Designing an antibody Fv against a DUF3077 domain-containing protein

The binder covers a mostly helical surface of the DUF3077 domain-containing protein, where acidic and polar side chains lie among hydrophobic ones. All structures and binding outcomes here come from computation, and none has been measured.

Target sequence: MIKPTPNPPISLFTVADHLKTEDLLVNLTETLASAEALMSDFAFELDGAKREGALGVTQLIGLAKLLADRVLESSERLTA

Starting Fv: VH: EVQLQQSGTVLARPGASVKMSCEASGYTYFALWIHWVKQRPGQGLEWIGAIQKYADITSYIQKFKGKAKLTAVTSTTSVYMELSSLTNEDSAVYYCTLVSRSRGYSYWGQGTLVTVSA VL: EIVLTQSPVTLSVTPGDSVSLSCRASRDISNYLHWFQQTSHESPRLLIKYASTLVSGIPSRFSGSGSGTDFTLSINSVETEDFGMYFCQQVLTIKLTFGGGTKLEIK

This is the structural model for those sequences.
Amino acid sequence: MIKPTPNPPISLFTVADHLKTEDLLVNLTETLASAEALMSDFAFELDGAKREGALGVTQLIGLAKLLADRVLESSERLTA
Amino acid sequence: EVQLQQSGTVLARPGASVKMSCEASGYTYFALWIHWVKQRPGQGLEWIGAIQKYADITSYIQKFKGKAKLTAVTSTTSVYMELSSLTNEDSAVYYCTLVSRSRGYSYWGQGTLVTVSA
Amino acid sequence: EIVLTQSPVTLSVTPGDSVSLSCRASRDISNYLHWFQQTSHESPRLLIKYASTLVSGIPSRFSGSGSGTDFTLSINSVETEDFGMYFCQQVLTIKLTFGGGTKLEIK
């Protein structure tokens, strides 16, 4: 993941103070899903142990996403 | 509710450059990527590249490196694609699209028609 | 690179016929496949997400099946508004890949 920008970073944490829990969880799951997809891009370009390592990272991200999805589902039920 | 509004039709000469825009509204999900897709008349969809403006990451297919440049200004909801050194092969409709991987939806702009002629 | 191959290229039918369109991926993409409809002069319209989930507002005559590398879009009793192009798209990677499309046309 290459970050070539000299610009100030986006103040995601500042914006988080304005977002409801559900919105934060939706953005969390989208961020995890994007990271999973990006790692899949990289894994398809690798071989051997490097590919296995990349697939392992993808799996860990997928597990984190599943956990975040579960919390989001619970939050929607409680606030509905 | 999410809407992608693209800039208008472009008529251009060979060798020129064009910069088109994609403005997202109804969009609270800053984690999503904006993708750009080319479609020549009567043909299929061809992925050009994508930008994640908050992380300032871009990705391009090799064919479009040096041809297309994706940029964004973090204080706005707009992203841009610039096509350089235009030829007749660049005549197409160009779409921007948002893809939600956690919810599975795709949102598409209306397309920008680019016509390159002498 | 993930390649999606759609067949047939063209499918000529009479309204009322039921049809199936195929999309095959060069690699296992699990259920990370979407189906789109595109009529002339319009942007693509999402029909099926994640191989088999019908999008809200899409008629129930559309359905999707498959996983891994072989996927099918089915239309039960084609209606006149269904004629046009159908594309599959994989969303496993950031780089999106599209099938070449199937043209559904009136016989």

H: and L: mark the binder's heavy and light chains, and unprefixed residues belong to the target. Numbering runs sequentially along each chain rather than following an antibody scheme. Each round modifies the running best, initially the starting Fv, and is compared with it.

Round 1. Q: In CDR-H3, H:Ser102 lies against Thr29 and hydrogen-bonds to Glu30. What does H:S102R do?
A: It gives a better predicted binder and is kept. The arginine touches Val26 and Leu72, bonds to Glu30 through its backbone, and forms salt bridges with Asp69 and Glu76, while H:Arg103 loses its Glu76 bridge. The wider reach may help in this setting, though charge need not be the cause.

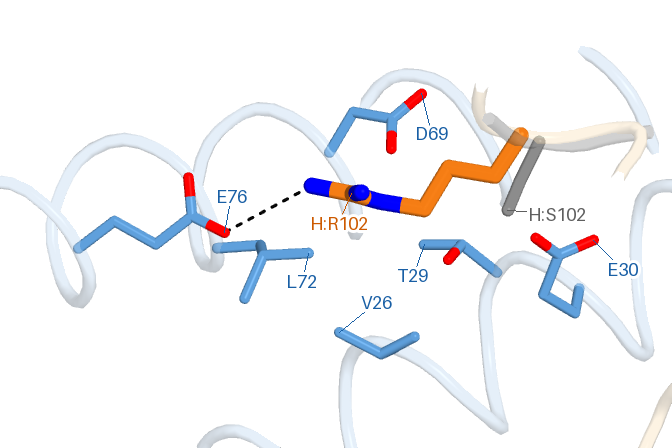
H:S102R near Glu30, Asp69 and Glu76, with the old side chain gray, the new one orange and target residues blue. Here and below, any dashes link polar atoms that lie close in one sampled model; the text follows the consensus of the predictions, so the two can differ.

Round 2. Q: L:Arg27 in CDR-L1 rests on Phe44, close to the like-charged Arg51. How does L:R27E fare?
A: Predicted affinity is about the same, and the change is dropped. Glutamate retains Phe44 and pairs with Arg51. The cost of shedding water may offset that attraction.

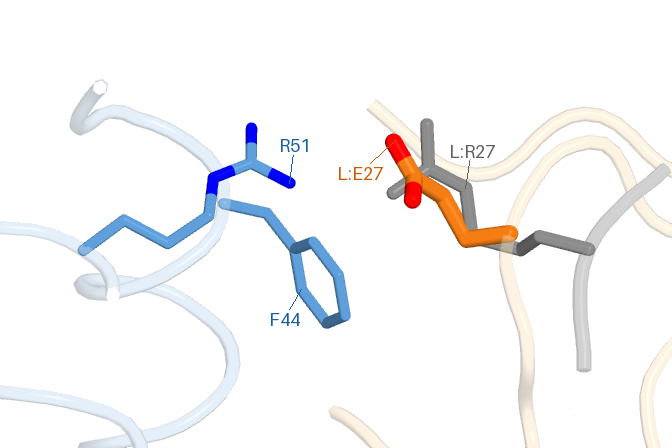
L:R27E beside Phe44 and Arg51.

Round 3. Q: H:Tyr27 has no steady contact. In CDR-L3, L:Leu92 touches Phe44, and L:Ile94 meets Ser34, Ala37 and Leu38. What follows from H:Y27A, L:L92V and L:I94V?
A: The set is computed to be neutral and is not kept. The valines preserve most of the packing and the backbone bond from L:94 to Asp41, which probably explains the tolerance.

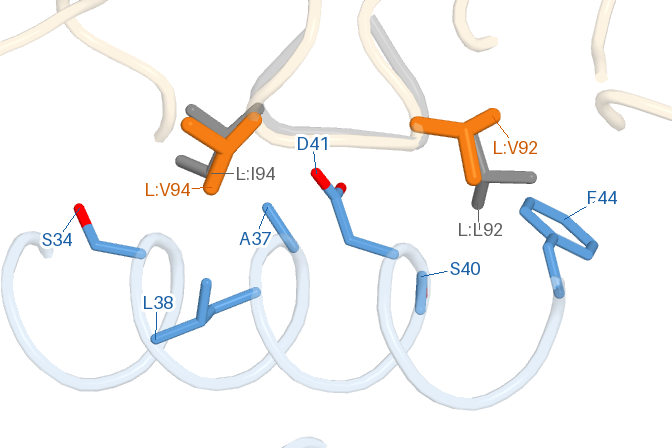
L:I94V and L:L92V with Ala37, Leu38, Asp41 and Phe44.

Round 4. Q: H:Ile34 lacks steady contacts, H:Ser100 hydrogen-bonds to Glu30, and L:Arg27 still faces Arg51. What about H:I34S, H:S100R and L:R27E?
A: Together they are expected to enhance affinity, and all are carried forward. H:Ser34 makes no steady contact, H:Arg100 only grazes Glu30, L:Glu27 bridges to Arg51, and H:Tyr27 gains a hydrogen bond to Asp23. Since L:R27E alone was neutral, the heavy-chain changes probably contribute.

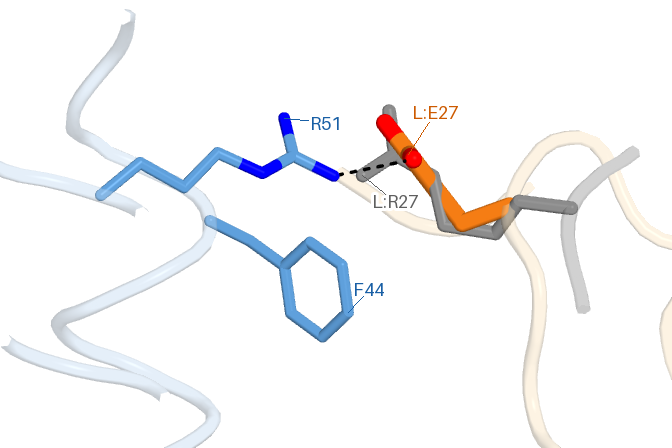
L:R27E with Phe44 and Arg51.

Round 5. Q: H:Tyr54 in CDR-H2 touches Val15, H:Arg100 grazes Glu30, H:Arg102 bridges to Asp69 and Glu76, and L:Thr93 lies against Ser40, Asp41 and Phe44. How do H:Y54R, H:R100G, H:R102Y and L:T93G perform?
A: The result is a far poorer predicted binder and is discarded. H:Tyr102 trades the salt bridges for an Asp69 hydrogen bond, the other three hardly reach the target, and H:Phe30 leaves Leu12, Val15 and Leu19. Lost packing is a plausible cause.

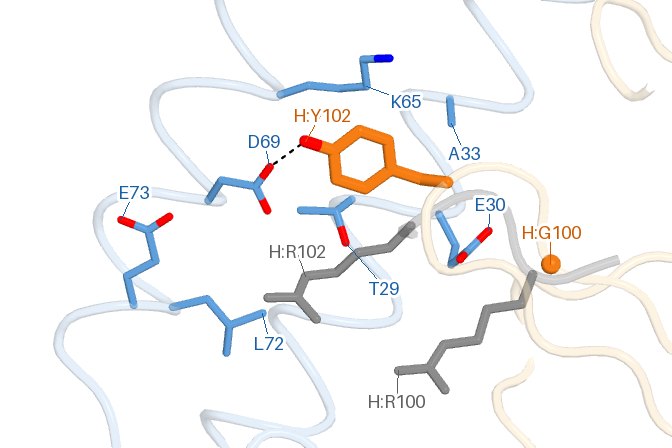
H:R102Y and H:R100G near Thr29, Glu30, Lys65 and Asp69.

Round 6. Q: H:Leu32 sits against Glu30, while L:Glu27, L:Leu92 and L:Thr93 all touch Phe44. What comes of H:L32Q, L:E27R, L:L92N and L:T93Q?
A: They are computed to be strongly unfavorable and are dropped. L:Asn92 hydrogen-bonds to Ser40, but it, L:Gln93 and the framework's L:Ile2 all lose Phe44. H:Gln32 only brushes Glu30, and the Arg51 bridge disappears. Polar amides probably cover the aromatic ring poorly.

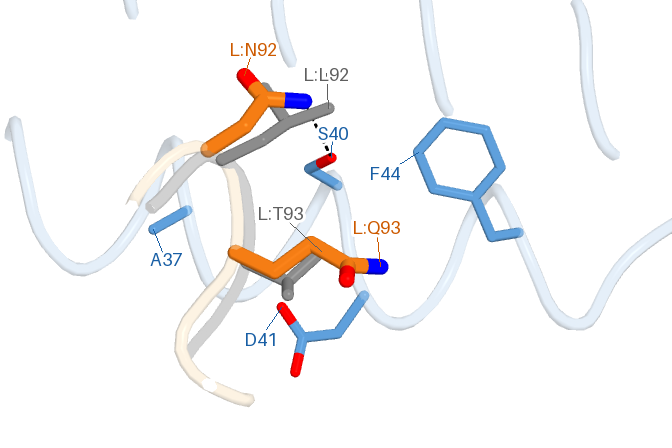
L:T93Q and L:L92N near Ser40, Asp41 and Phe44.

Round 7. Q: H:Ala31 in CDR-H1 contacts Asn27, Glu30 and Thr31, H:Ile57 has no steady partner, and H:Arg102 holds its salt bridges. What do H:A31S, H:I57L and H:R102A do?
A: They are expected to reduce affinity and are not kept. H:Ser31 adds an Asn27 hydrogen bond but loses Thr31, and H:Leu57 skims Leu38. H:Ala102 gives up the bridges and lies against Thr29 and Glu30. No single cause can be picked out.

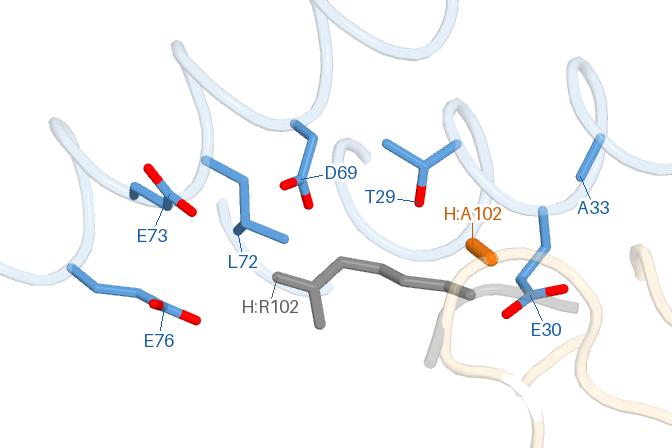
H:R102A among Thr29, Glu30, Asp69 and Glu76.

Round 8. Q: L:Leu92 touches Phe44. What is the effect of L:L92F?
A: Predicted binding hardly moves, so leucine stays. Phenylalanine retains Phe44 and adds packing and a backbone bond at Ser40, while L:Tyr32 bonds to Glu36 and Lys65. The ring seems to fit, but extra contacts do not guarantee a gain.

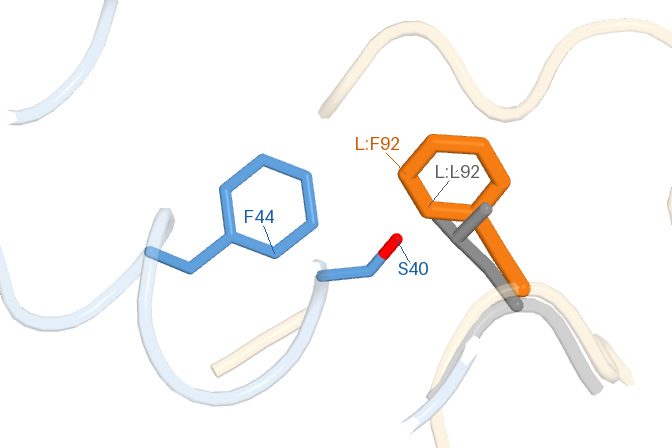
L:L92F beside Ser40 and Phe44.

Round 9. Q: H:Tyr29 covers Val26 and Asn27, H:Tyr54 touches Val15, L:Asp28 grazes Phe44, and L:Thr93 spans Ser40, Asp41 and Phe44. How do H:Y29N, H:Y54F, L:D28E and L:T93S fare?
A: This far poorer predicted binder is set aside. H:Asn29 loses Val26, H:Phe54 loses Val15, and L:Glu28 stays peripheral. L:Ser93 exchanges its packing for an Asp41 hydrogen bond, and H:Tyr27 releases Asp23. Reduced nonpolar coverage may be responsible.

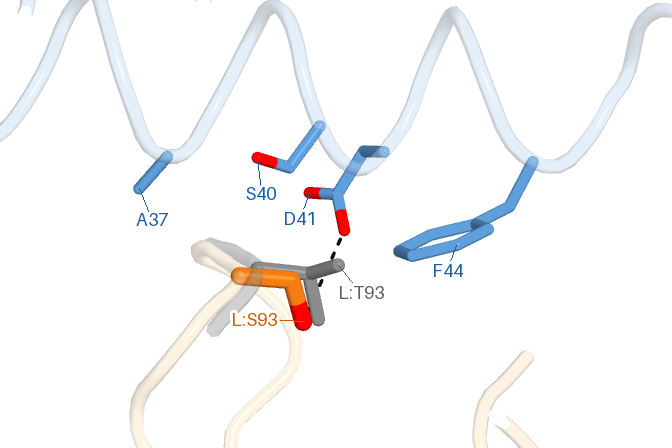
L:T93S near Ser40, Asp41 and Phe44.

Round 10. Q: H:Phe30 packs against Leu12, Val15 and Leu19, and both it and H:Ala31 bond to Asn27 through the backbone. H:Ala55 has no steady contact, and L:Thr93 is as before. What about H:F30R, H:A31L, H:A55Y and L:T93I?
A: A large reduction in affinity is expected, and none is kept. H:Tyr55 reaches Phe13 and L:Ile93 retains threonine's partners, but H:Arg30 loses all steady contact and H:Leu31 holds only Thr31. Charge facing a hydrophobic patch, with bulk next door, probably dislodges CDR-H1.

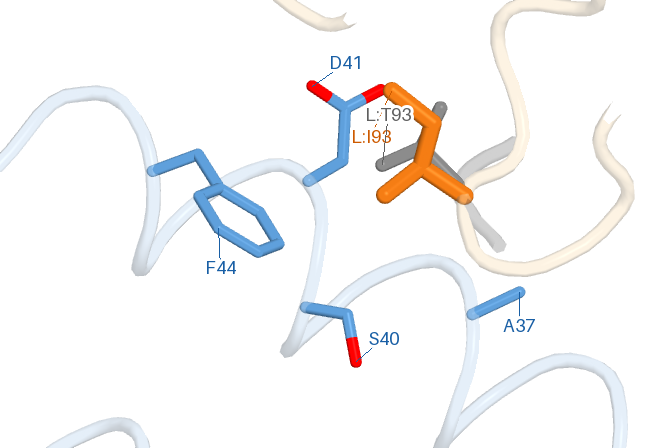
L:T93I with Ser40, Asp41 and Phe44.

Round 11. Q: H:Ala31 sits against Asn27, Glu30 and Thr31, H:Arg102 bridges to Asp69 and Glu76, and H:Tyr105 lacks steady contacts. What follows from H:A31S, H:R102A and H:Y105L?
A: The combination is computed to be neutral and is dropped. H:Ser31 contacts only Asn27, H:Ala102 rests on Thr29 without salt bridges, and H:Leu105 stays off the target. The contacts do not explain the difference from round 7.

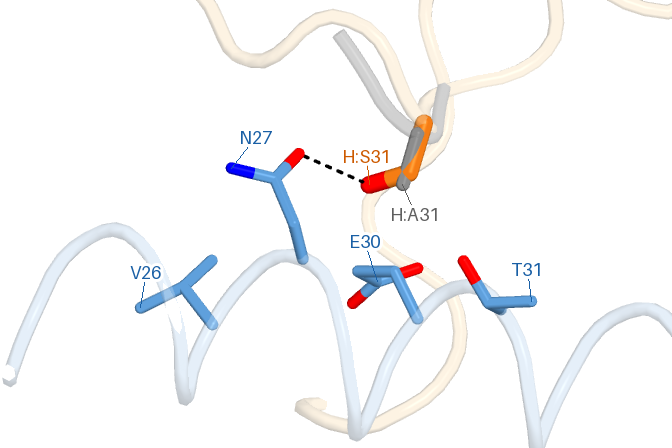
H:A31S near Asn27, Glu30 and Thr31.

Round 12. Q: H:Arg101 lies against Ala33 and makes a backbone bond to Glu30. What does H:R101G do?
A: This single change is computed to be strongly unfavorable, so arginine stays. The backbone bond survives, but the Ala33 contact goes, and CDR-H1 loses bonds from H:Tyr27 to Asp23 and H:Ala31 to Asn27. The long side chain probably supplies packing and steadies the loops, whereas glycine adds flexibility.

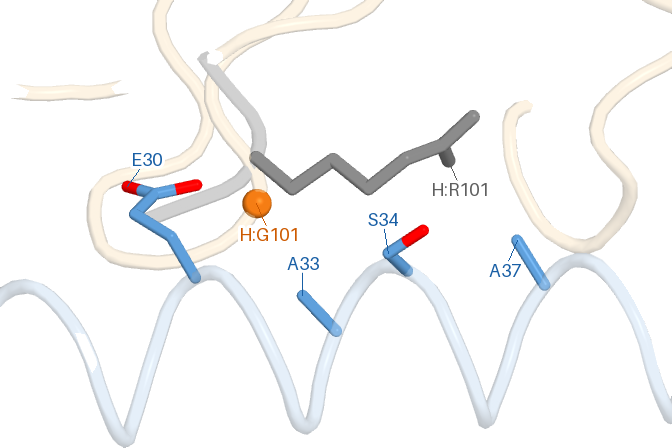
H:R101G near Glu30, Ala33 and Ala37.

Round 13. Q: H:Arg102 touches Leu72 and pairs with Asp69 and Glu76. How does H:R102A fare alone?
A: Predicted affinity is essentially unchanged, and the running best stands. Alanine keeps the backbone bond to Glu30 and nestles against Thr29, while H:Tyr29, H:Arg101 and L:Tyr32 gain contacts. The salt bridges appear replaceable in this design.

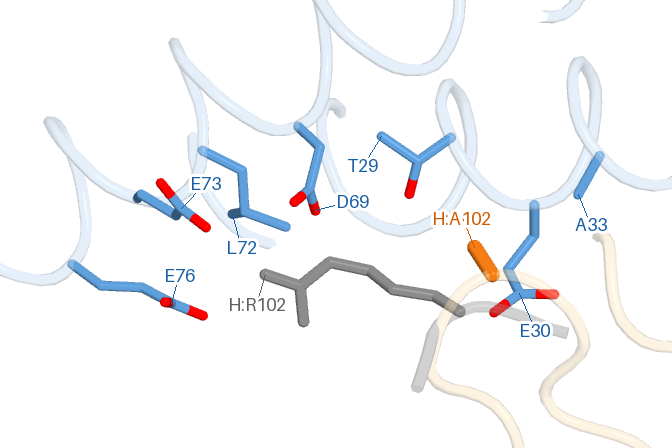
H:R102A with Thr29, Glu30, Asp69 and Glu76.

Round 14. Q: H:Ile57 and H:Tyr105 have no steady partners, H:Arg102 has its bridges, and L:Leu92 touches Phe44. What comes of H:I57L, H:R102A, H:Y105L and L:L92F?
A: They yield a better predicted binder, which becomes the running best. Neither new leucine makes steady contact. H:Ala102 meets Thr29 and Lys65, H:Arg100 settles on Val26 and Glu30, and L:Phe92 spans Ser40, Phe44 and Leu55, although L:Lys95 loses its Asp41 bond. H:R102A and L:L92F were each neutral alone, so the gain may come from a combined improvement in fit.

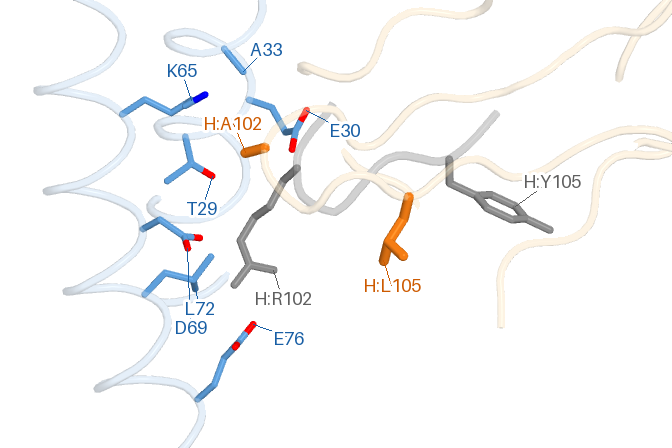
H:R102A and H:Y105L, with Thr29, Glu30 and Lys65.

Round 15. Q: L:Ile29 in CDR-L1 has no steady target contact. What is the effect of L:I29V?
A: No real shift in affinity is expected, and isoleucine stays. Valine also makes no steady contact, so the missing carbon probably matters little.

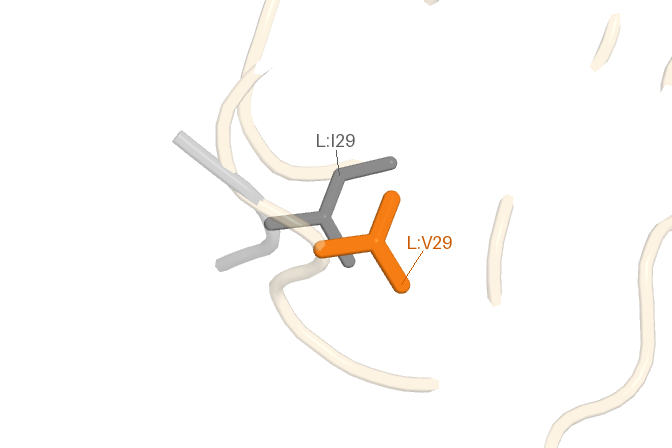
L:I29V, with no target residue near enough to draw.

Round 16. Q: H:Arg100 covers Val26 and Glu30, H:Ala102 bonds to Glu30, L:Glu27 pairs with Arg51, and L:Phe92 spans Ser40, Phe44 and Leu55. How do H:R100D, H:A102P, L:E27R and L:F92L perform?
A: The design is a much poorer predicted binder and is discarded. Both light-chain positions lose steady contact, and the backbone bonds from H:101 and H:102 to Glu30 vanish. Proline has no amide hydrogen to donate and aspartate may repel Glu30, so CDR-H3 plausibly shifts.

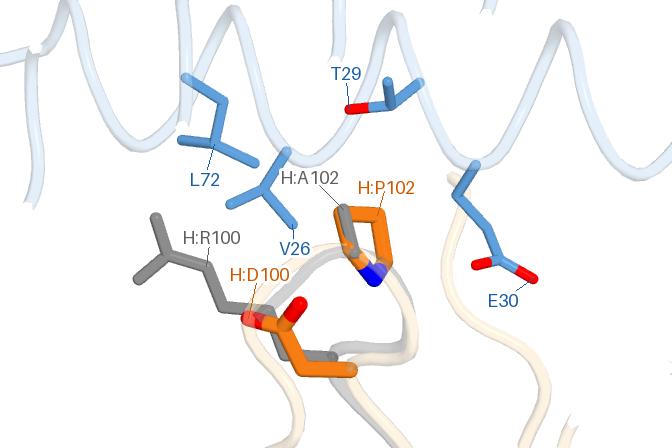
H:A102P and H:R100D near Val26, Thr29 and Glu30, with the old binder overlaid on the new pose.

Round 17. Q: H:Tyr54 brushes Pro6, Asn7 and Pro9, while L:Phe92 and L:Thr93 both touch Ser40 and Phe44. What about H:Y54T, L:F92V and L:T93W?
A: They are expected to reduce affinity sharply and are dropped. H:Thr54 loses contact, L:Val92 leaves Phe44 and Leu55, and the Arg51 bridge breaks. L:Trp93 keeps threonine's partners, but its bulk may displace its neighbors, since valine at L:92 was tolerated in round 3.

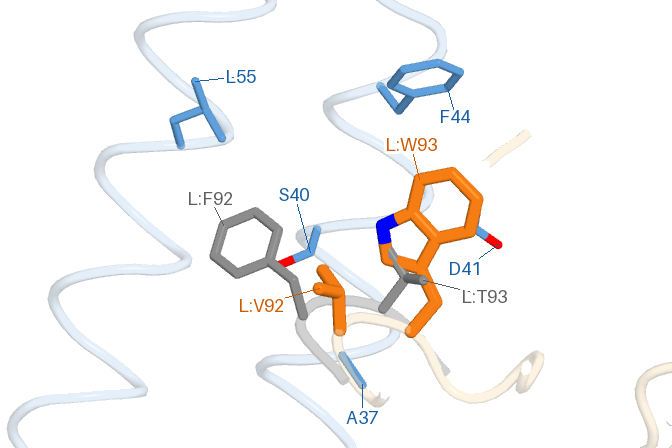
L:T93W and L:F92V near Ser40, Asp41, Phe44 and Leu55.

Round 18. Q: H:Ala31 contacts Asn27 and Glu30, while H:Ala55 and H:Ser59 in CDR-H2 lack steady partners. What do H:A31S, H:A55L and H:S59N do?
A: Their computed effect is negligible, and they are not kept. H:Ser31 gains an Asn27 hydrogen bond but loses Glu30, a seemingly even trade. H:Leu55 merely skims Leu12, as H:Asn59 does Leu38 and Asp41.

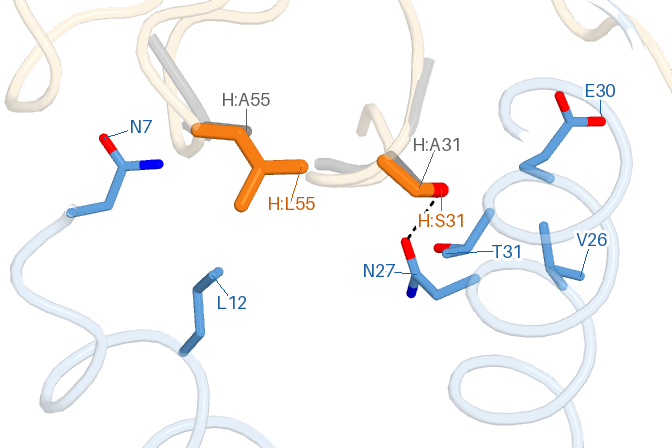
H:A31S and H:A55L near Leu12, Asn27 and Glu30.

The overall best comes from round 14 and is a far better predicted binder than the start, with a confidently modelled interface. It carries H:I34S, H:I57L, H:S100R, H:S102A, H:Y105L, L:R27E and L:L92F.

Final Fv: VH: EVQLQQSGTVLARPGASVKMSCEASGYTYFALWSHWVKQRPGQGLEWIGAIQKYADLTSYIQKFKGKAKLTAVTSTTSVYMELSSLTNEDSAVYYCTLVRRARGLSYWGQGTLVTVSA VL: EIVLTQSPVTLSVTPGDSVSLSCRASEDISNYLHWFQQTSHESPRLLIKYASTLVSGIPSRFSGSGSGTDFTLSINSVETEDFGMYFCQQVFTIKLTFGGGTKLEIK

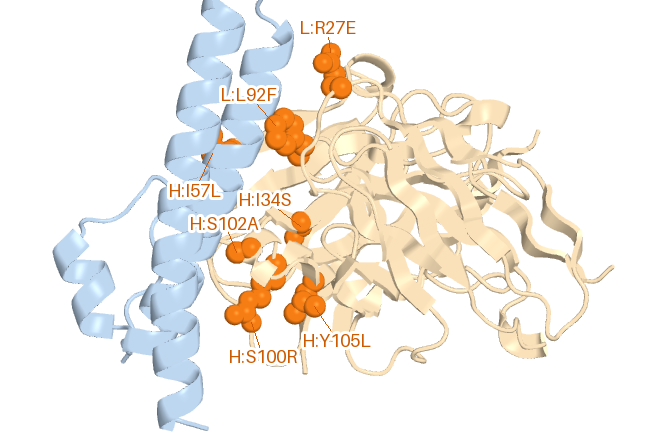
The final complex, with the target pale blue, the binder pale orange and side chains that differ from the start as orange spheres.

On the heavy-chain side, the predictions favor aromatics at H:29 and H:30 over Val26 and Leu19, and a small H:31 that preserves backbone bonding to Asn27. In CDR-H3 they favor backbone bonds to Glu30, arginine at H:100, and especially H:Arg101 lying across Ala33 and Ala37. H:102 accepts alanine or arginine, and in the final design H:Arg103 pairs with Asp69 and Glu76.

On the light-chain side, they favor a hydrophobic L:92 against Phe44, threonine at L:93, and a branched aliphatic L:94 over Ala37 and Leu38 with its backbone bonded to Asp41. Glutamate at L:27 complements Arg51, though it brings no predicted gain alone.

The clearest thing to avoid is glycine at H:101. The predictions also disfavor designs with charge at H:30, aspartate at H:100, proline at H:102, polar amides facing Phe44, or any tested replacement of L:Thr93 or H:Tyr54, but these appear only alongside other changes, so their individual costs are uncertain.